# Shaping a minibinder against a nucleoside diphosphate kinase regulator

The target, a nucleoside diphosphate kinase regulator from Erythrobacteraceae, has this sequence: MSNADQSRPAIHLLDSEADRIADLAYMSKAKAPQAAARLIEEIDRAQIHTSDSLPDDVVTMLSEVDFIDENSGTSRSVTLVWPSEANIDEGRLSILSLVGSGLIGMQQGSSIEWPDRSDTPHILRIEKVSQPARPATEGDNSL

The starting design, a 79-residue minibinder, has this one: SILEKFRELFRRNPGAFDVFVREARRILGVDIHPSRSSLSEEEFEEFVEKQVDGLDLLFSPDQMEKLHERIEREGRALN

In silico complex, binder last:
């Protein structure tokens, strides 16, 4: 059972976020096993960037992401946030949700899929990534 | 499982089912309007599973537990 058929590109992570995402994933293995497993796997193979080298169309924490649900054809806009900041009524999607764990580090135009309880995989396509206003100078805290 | 927790809640509290339908419609952007009484047991189980599958994509497990608690609480207020 080769992984030759599974050549998904490595995700892109900011060096300022990568350690926090990894710590979160490991702490969440019991409570959010599917998201944690995905995050751990993707972090192991991620390309780590400084803010200068990260493409503008990569999903980071606090990015606004427009995506299409391929199964239904509907569009959504969410902001990717840390779990304590989640509020779906305001479109703030936790990184520990299935969709959130799939979005982090993905580039605009990428597709993401998950198995579900049915035969049909759930597929989302990232249509637009918009970055938040960023500090003009480096800060020492996470967002 | 969270799916079985939702099914159990809705069997014992039809008001909670009405809250769930409203929330699923709003959160998932779907045009759904059943009442519990309009669904057979099989239809009820399939309906709840479909919506929970969609919500599981958007909510972390902790958020799903909180959503269940909120729906239970609001459903109690309706009964």
């Amino acid at each position: 059972m080769s992984n030759a058929d599974q050549s998904r590109p490595a995700i892109h992570l900011l060096d300022s976020e990568a350690d926090r995402i990894a710590d979160l994933a490991y702490m969440s293995k019991a409570k959010a096993p599917q998201a944690a497993a995905r995050l751990i796997e993707e972090i192991d193979r991620a390309q780590i960037h400084t803010s200068d080298s990260l493409p503008d169309d990569v999903v980071t924490m606090l990015s606004e992401v427009d995506f299409i649900d391929e199964n239904s054809g509907t569009s959504r806009s969410v902001t990717l946030v840390w779990p304590s900041e989640a509020n779906i009524d305001e479109g703030r999607l936790s990184i520990l949700s299935l969709v959130g764990s799939g979005l982090i580090g993905m580039q605009q135009g990428s597709s993401i899929e998950w198995p579900d309880r049915s035969d049909t995989p759930h597929i989302l396509r990232i249509e637009k990534v918009s970055q938040p206003a960023r500090p003009a100078t480096e800060g020492d805290n996470s967002l | 499982s969270i799916l079985e927790k939702f099914r159990e809640l809705f069997r014992r509290n039809p008001g909670a089912f009405d809250v769930f339908v409203r929330e699923a419609r709003r959160i998932l952007g779907v045009d759904i309007h059943p009442s519990r009484s309009s669904l057979s047991e099989e239809e009820f189980e399939e309906f709840v599973e479909k919506q929970v599958d969609g919500l599981d994509l958007l909510f972390s497990p902790d958020q799903m537990e909180k959503l269940h608690e909120r729906i239970e609480r609001e459903g109690r207020a309706l009964n």

The site has a hydrophobic middle, made of the target's Ile88, Leu93, Leu96, Leu98, Val99 and Trp114, with charged residues such as Arg76, Asp89 and Arg117 around it. The binder covers the middle with residues 57 to 60, where its third helix runs into a loop. Acidic side chains on that helix face Arg117, the second helix reaches Arg76, Ile88 and Asp89, and the start of the fourth rests on Lys31 and Ala32.

All structures and outcomes here are computed, and none has been checked by experiment. Each variant is made from the best design so far and compared with it.

## The second helix and its neighbouring loops

If p.Arg26Tyr, p.Leu28Val and p.Phe59Tyr are made together, would you expect a stronger or weaker binder? The prediction is a far weaker one, with no reliable placement on the target. In the starting design, the binder's Arg26 forms a salt bridge with the target's Asp89, Leu28 grazes the target's Arg76, and Phe59 packs against the target's Ile88. Tyrosine cannot supply the charge for that bridge, but with three simultaneous replacements the loss cannot be pinned on any one.

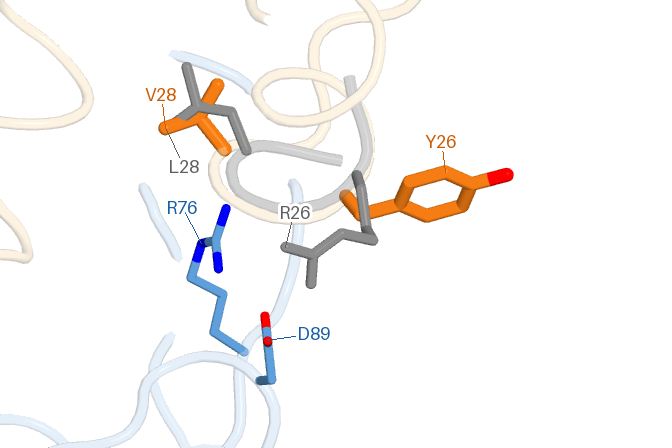
The replacements p.Arg26Tyr and p.Leu28Val are laid onto the earlier design's pose near Arg76 and Asp89, with old side chains in gray, new ones in orange and target residues in blue. Each close-up shows one of several predicted models, with close polar atoms joined by dashes; only those that persist from model to model count as bonds in the text.

True or false: p.Gly29Gln weakens predicted binding? False, it strengthens it. Gly29, in the loop after the binder's second helix, only brushes the target's Arg76, while glutamine extends that light touch to Thr74 and Ser75. A polar side chain is reasonable at such an edge, though these faint contacts hardly explain the gain. Gln29 is carried forward.

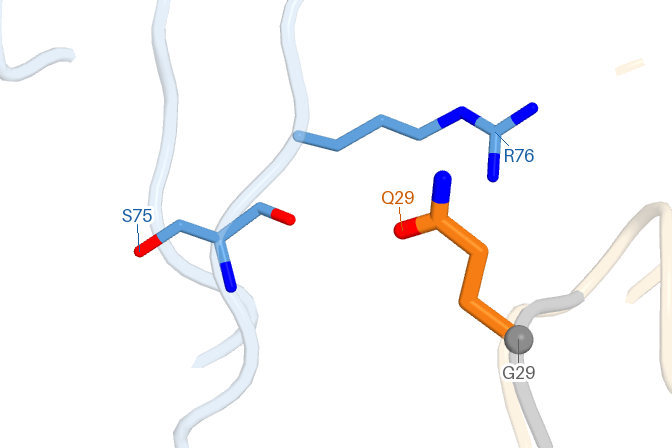
Binder replacement p.Gly29Gln is shown beside the target's Ser75 and Arg76.

## The third helix and the turn into the fourth

Does p.Asp53Glu bring stronger predicted binding than the best design so far? No, modelled binding weakens. Asp53, on the binder's third helix, forms a salt bridge with the target's Arg117 and packs against both it and the like-charged Asp116. Glutamate keeps the bridge and stays close to Asp116, but no longer packs against it. The extra methylene may fit less neatly in this design, and Asp53 stays.

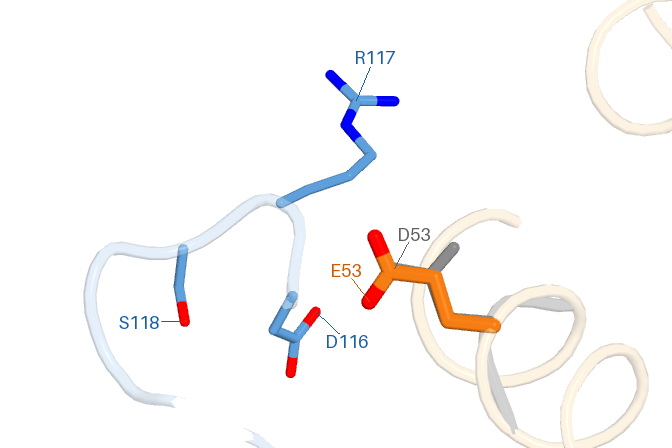
Binder replacement p.Asp53Glu is shown with the target's Asp116, Arg117 and Ser118.

How would you characterise the effect of p.Ser60His? Very unfavourable: predicted binding suffers badly. Ser60, in the loop before the binder's fourth helix, packs against the target's Leu96, and histidine does too. Elsewhere, the binder's Glu23 comes near the like-charged Asp89 of the target, and the binder's Arg70 forms a salt bridge with that same aspartate. These distant changes suggest that the bulky ring shifts how the binder sits.

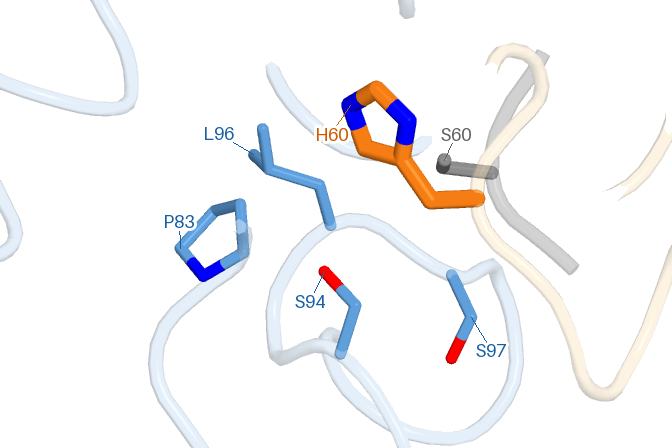
Binder replacement p.Ser60His is shown among the target's Pro83, Ser94, Leu96 and Ser97.

Does p.Leu58Met hurt predicted binding? Yes, severely, and the complex can no longer be modelled with confidence. Leu58, at the end of the binder's third helix, packs against the target's Leu93. Methionine is also hydrophobic, but it is longer, unbranched and more flexible, so this spot probably depends on the shape of leucine as well as its greasiness.

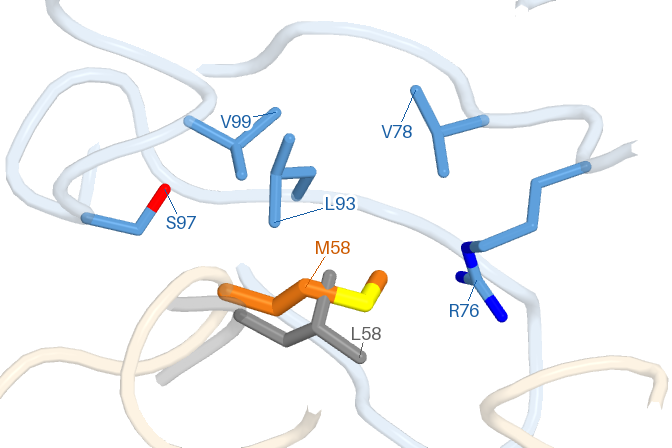
Binder replacement p.Leu58Met is shown with the target's Arg76, Val78, Leu93, Ser97 and Val99.

With p.Gln63Glu, would you call the binder stronger or weaker? Stronger, by prediction. Gln63, on the binder's fourth helix, lightly touches the target's Ala86 and Ser94, and glutamate adds a glancing contact with Asn87. The shape hardly changes, which points to the new charge, yet no salt bridge to the target appears. An acidic residue near the start of a helix can stabilise it, and that may contribute here. Glu63 joins Gln29 in the best design so far.

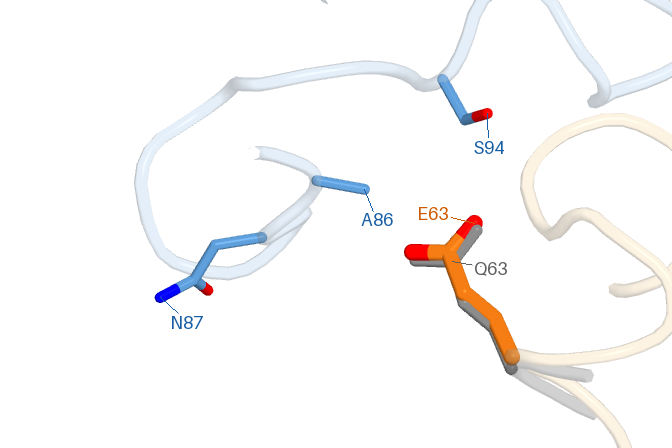
Binder replacement p.Gln63Glu is shown near the target's Ala86, Asn87 and Ser94.

True or false: combining p.Leu3Phe, p.Asp56Glu and p.Glu63Arg makes a weaker predicted binder? True, and by a wide margin. On the binder's first helix, Phe3 packs against the target's Arg117 as leucine did, and on the third, Glu56 preserves aspartate's salt bridge to that arginine. Arg63 still skims the target's Ala86 but loses Asn87 and Ser94, while the binder's Gln29 now packs against the target's Arg76. The charge reversal at position 63 is a natural suspect, although this variant does not isolate it.

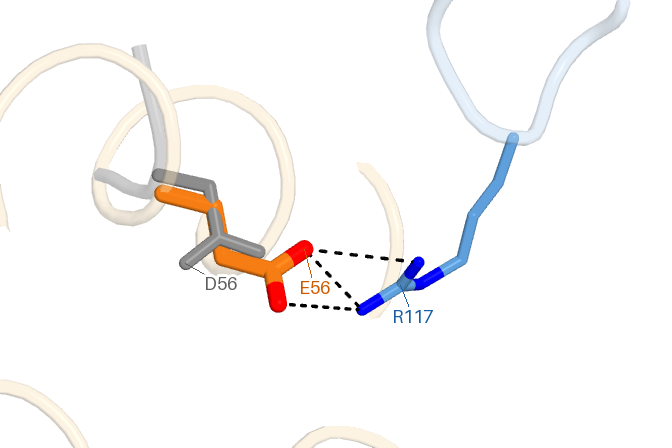
Binder replacement p.Asp56Glu is shown with the target's Arg117.

## The loops and their flanking helices

Does p.Phe59Tyr on its own give stronger predicted binding? No, it roughly matches the best design so far. Either ring at this loop position of the binder packs against the target's Ile88, so the added hydroxyl seems to be tolerated without being useful. This suggests that the first variant's large loss owed more to position 26 or 28. Phe59 stays.

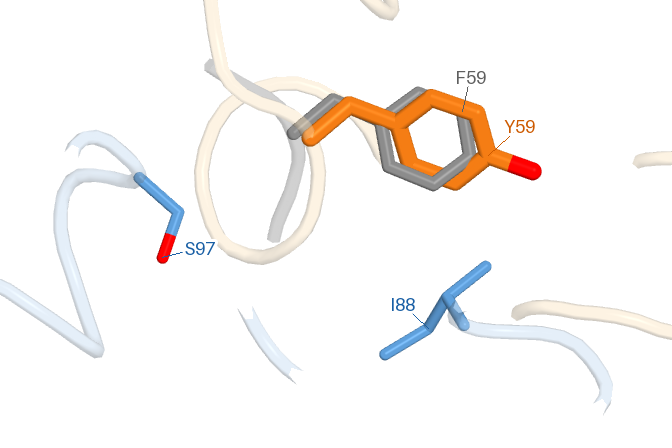
Binder replacement p.Phe59Tyr is shown beside the target's Ile88 and Ser97.

What is the effect of p.Gln29Gly, which restores the binder's original loop residue? Neutral: predicted binding is about the same. The light contacts with the target's Thr74, Ser75 and Arg76 disappear, and glycine makes no lasting contact in their place. The earlier advantage of glutamine is therefore not evident now that Glu63 is present, a reminder that a replacement's value can depend on the rest of the design. Gln29 is retained.

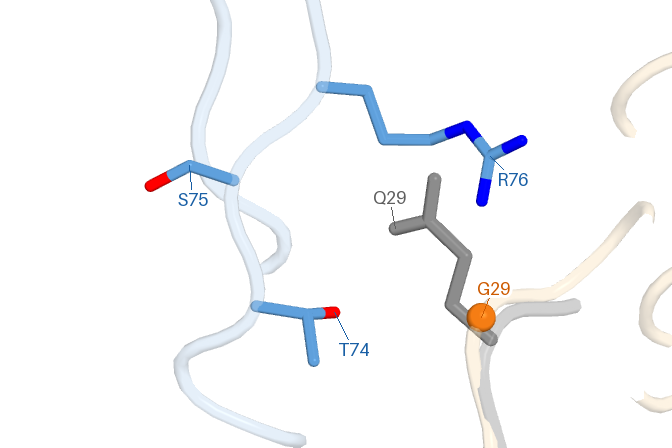
Binder replacement p.Gln29Gly is shown near the target's Thr74, Ser75 and Arg76.

Does p.Pro61Gln harm modelled binding? Yes, greatly. Pro61 begins the binder's fourth helix and packs against the target's Lys31 and Ala32, whereas glutamine just grazes Lys31. Proline offers a compact nonpolar ring and also restrains the backbone, and a flexible polar side chain probably gives up both benefits.

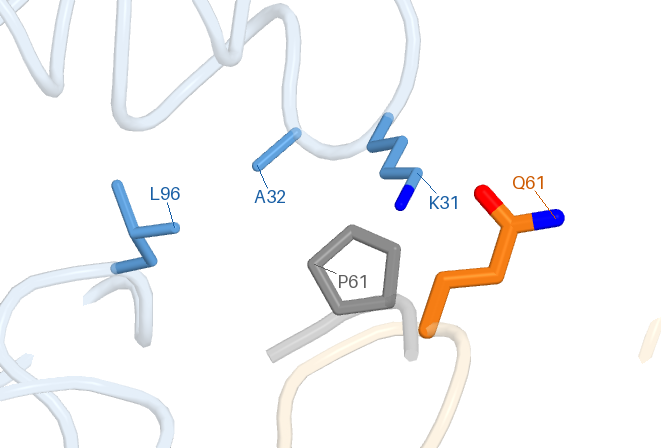
Binder replacement p.Pro61Gln is shown with the target's Lys31, Ala32 and Leu96.

If p.Asp56Glu is made alone, is the result a stronger or weaker binder? It is predicted to be stronger. The contacts do not explain why: the binder's Asp56 has a salt bridge with the target's Arg117, while Glu56 in this model only brushes the target's Leu98. Glutamate generally suits a helix better than aspartate does, which may help the third helix. The result also suggests that this replacement was not what spoiled the combination with p.Leu3Phe and p.Glu63Arg. Glu56 is carried forward.

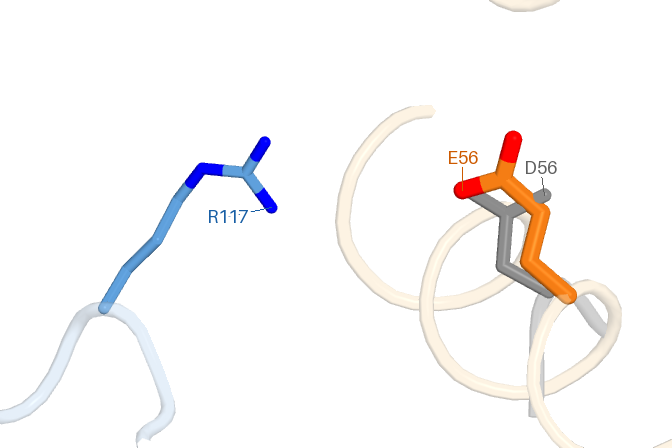
Binder replacement p.Asp56Glu is shown relative to the target's Arg117.

True or false: p.Asn13Asp, p.Val30Arg and p.Phe59Leu together weaken predicted binding? False, they improve it. Binder positions 13 and 30 lie in loops and have no persistent contact with the target before or after. Leu59 packs against the target's Ile88 as phenylalanine did, and the binder's Ile27 regains the packing on Ile88 that it had at the start. A smaller residue at 59 might let the two settle around that isoleucine, but the credit cannot be divided among the replacements. All three enter the best design so far.

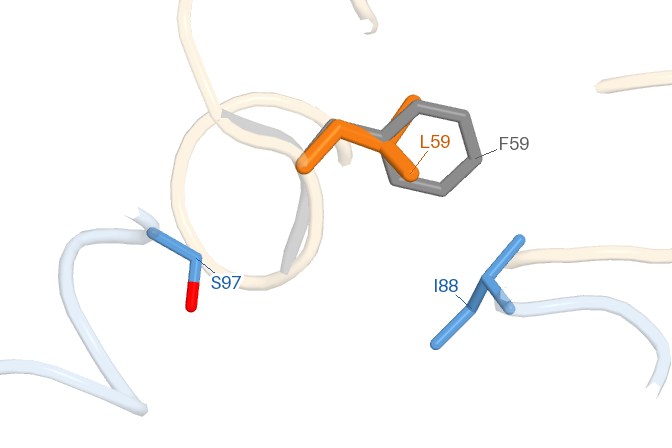
Binder replacement p.Phe59Leu is shown beside the target's Ile88 and Ser97.

## The hydrophobic middle and its polar rim

Does p.Glu63Asn lead to stronger predicted binding? No, it is far weaker, and the binder's position becomes uncertain. The binder's Glu63 makes only light contacts, now with the target's Ala86, Asn87, Ile88 and Ser94. Asparagine is shorter, uncharged and less suited to a helix, and any of these differences could matter. Sparse contacts evidently do not make a position free to change.

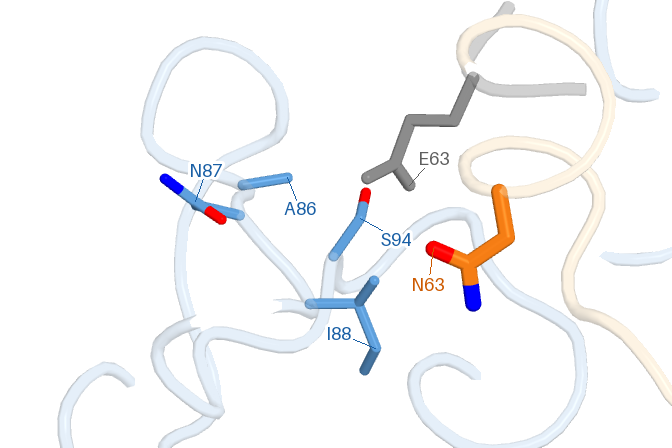
Binder replacement p.Glu63Asn is laid onto the earlier design's pose near the target's Ala86, Asn87, Ile88 and Ser94.

How would you describe the effect of p.Leu57Arg? Strongly unfavourable for predicted binding. Leu57, on the binder's third helix, packs against the target's Leu98, Val99, Trp114 and His122, and forms a backbone hydrogen bond with Val99. Arginine keeps that bond and the packing on Leu98 and His122. It adds a backbone bond to Leu98, a hydrogen bond to His122 and a salt bridge with the target's Asp116. However, it loses the packing on Val99 and Trp114, and the binder's Asp53 ends up near the like-charged Asp116. The new polar contacts apparently cannot repay the loss of a well-filled hydrophobic pocket.

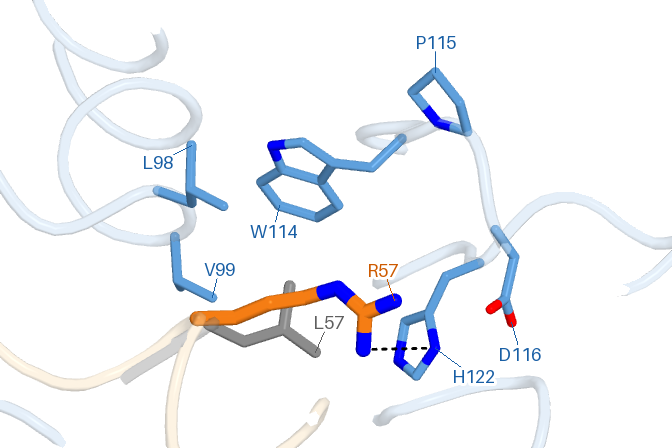
Binder replacement p.Leu57Arg is shown among the target's Leu98, Val99, Trp114, Pro115, Asp116 and His122.

Does p.Leu28Trp hurt the expected binding? Yes, heavily, leaving no dependable model of the complex. Leu28, on the binder's second helix, has only a glancing contact with the target's Arg76, too little to explain such a loss. The large indole may crowd the interface or disturb the binder's own packing.

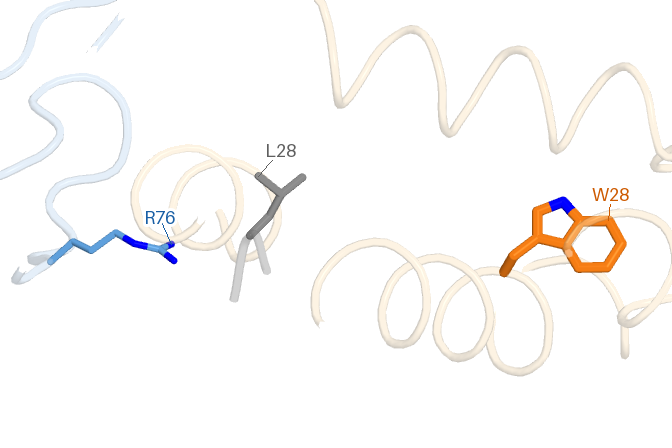
Binder replacement p.Leu28Trp is laid onto the earlier design's pose beside the target's Arg76.

If p.Asp53Glu is made in the current design, would you expect a stronger or weaker binder? Neither; the prediction is comparable to before. Like aspartate, the binder's Glu53 packs against the target's Arg117 and forms a salt bridge with it. It gains a hydrogen bond to that arginine's backbone but also approaches the like-charged Asp116, and the two effects may cancel. Glutamate was a setback earlier and is neutral here, so Asp53 remains.

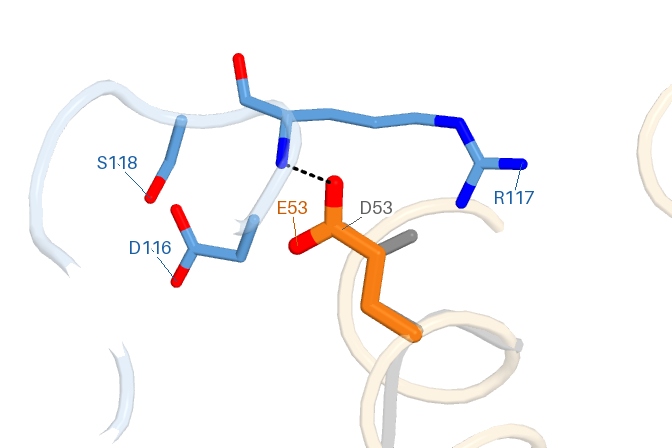
Binder replacement p.Asp53Glu is shown next to the target's Asp116, Arg117 and Ser118.

True or false: p.Glu63His leaves the binder weaker in the prediction? True, much weaker, with no convincing arrangement on the target. Histidine puts a mostly neutral ring where the binder's glutamate skims the target's Ala86, Asn87, Ile88 and Ser94. Glutamate has now outperformed glutamine, asparagine and histidine, which suggests that negative charge matters here, even without an obvious partner on the target.

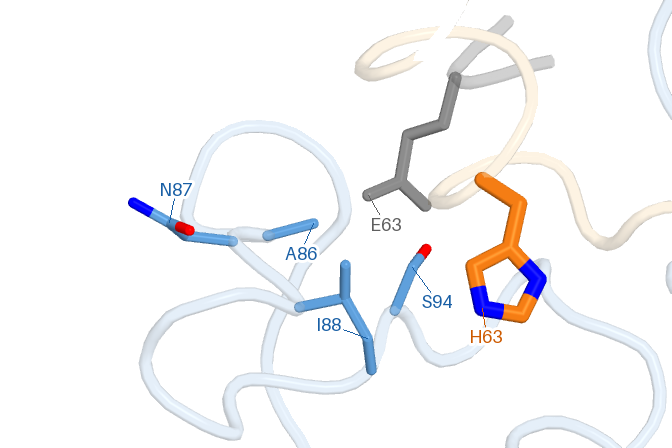
Binder replacement p.Glu63His is laid onto the earlier design's pose near the target's Ala86, Asn87, Ile88 and Ser94.

Does p.Arg26Lys produce stronger modelled binding than the best design so far? No, the two are about level. Lysine on the binder's second helix forms the same salt bridge with the target's Asp89, so a long, positively charged side chain of either kind seems to serve. Arg26 is kept.

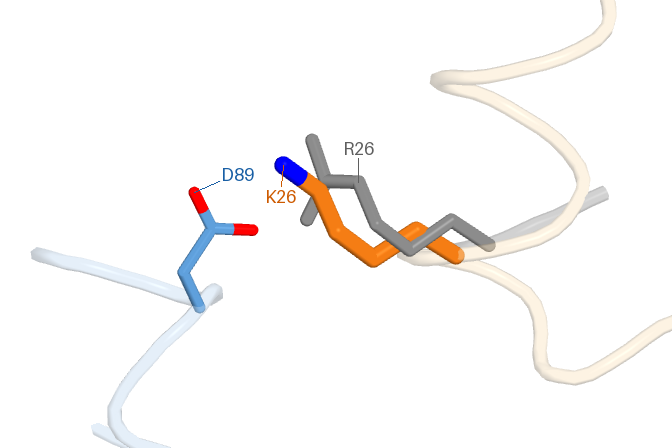
Binder replacement p.Arg26Lys is shown with the target's Asp89.

What does p.Glu49Tyr do to predicted binding? It leaves it essentially unaltered. Glu49, on the binder's third helix, packs against the target's Arg117 and forms a salt bridge with it. Tyrosine keeps the packing and exchanges the bridge for hydrogen bonds to the backbone of the target's Arg117 and Ser118, while the binder's Asp53 comes near the like-charged Asp116. This looks like an even trade, and Glu49 stays.

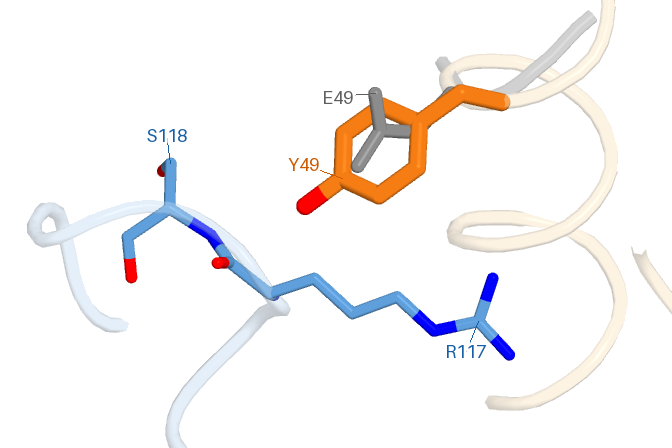
Binder replacement p.Glu49Tyr is shown beside the target's Arg117 and Ser118.

## The interface as a whole

The best design overall carries p.Asn13Asp, p.Gly29Gln, p.Val30Arg, p.Asp56Glu, p.Phe59Leu and p.Gln63Glu. It is predicted to bind far better than the starting design, and its interface is modelled with confidence. In this model, the binder's Glu56 does form a salt bridge with the target's Arg117.

Its sequence is: SILEKFRELFRRDPGAFDVFVREARRILQRDIHPSRSSLSEEEFEEFVEKQVDGLELLLSPDEMEKLHERIEREGRALN

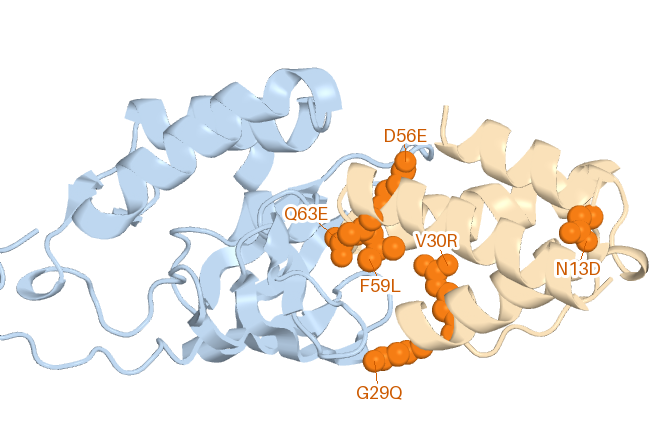
The whole final complex is shown with the target in pale blue, the binder in pale orange and the side chains that differ from the start as orange spheres.

What, then, does this target want from a binder? The predictions favour a closely fitted nonpolar centre: Leu57 against the target's Leu98, Val99, Trp114 and His122, Leu58 against Leu93 and Arg76, a small Ser60 against Leu96, and Pro61 against Lys31 and Ala32. Position 59 is more accommodating, with leucine, phenylalanine and tyrosine all packing on the target's Ile88. In the final model the binder's Ile27 shares that surface and makes a backbone hydrogen bond to the target's Arg76.

Around the centre, the predictions favour arginine or lysine at binder position 26 for the target's Asp89, and acidic residues facing the target's Arg117: aspartate at 53, glutamate at 56, and glutamate at 49, where tyrosine does about as well. They also favour glutamate at 63, despite its faint contacts. They argue against bulky rings at 28 and 60, methionine at 58, giving up the proline at 61 or the charge at 63, and trading the hydrophobic packing of Leu57 for extra polar bonds.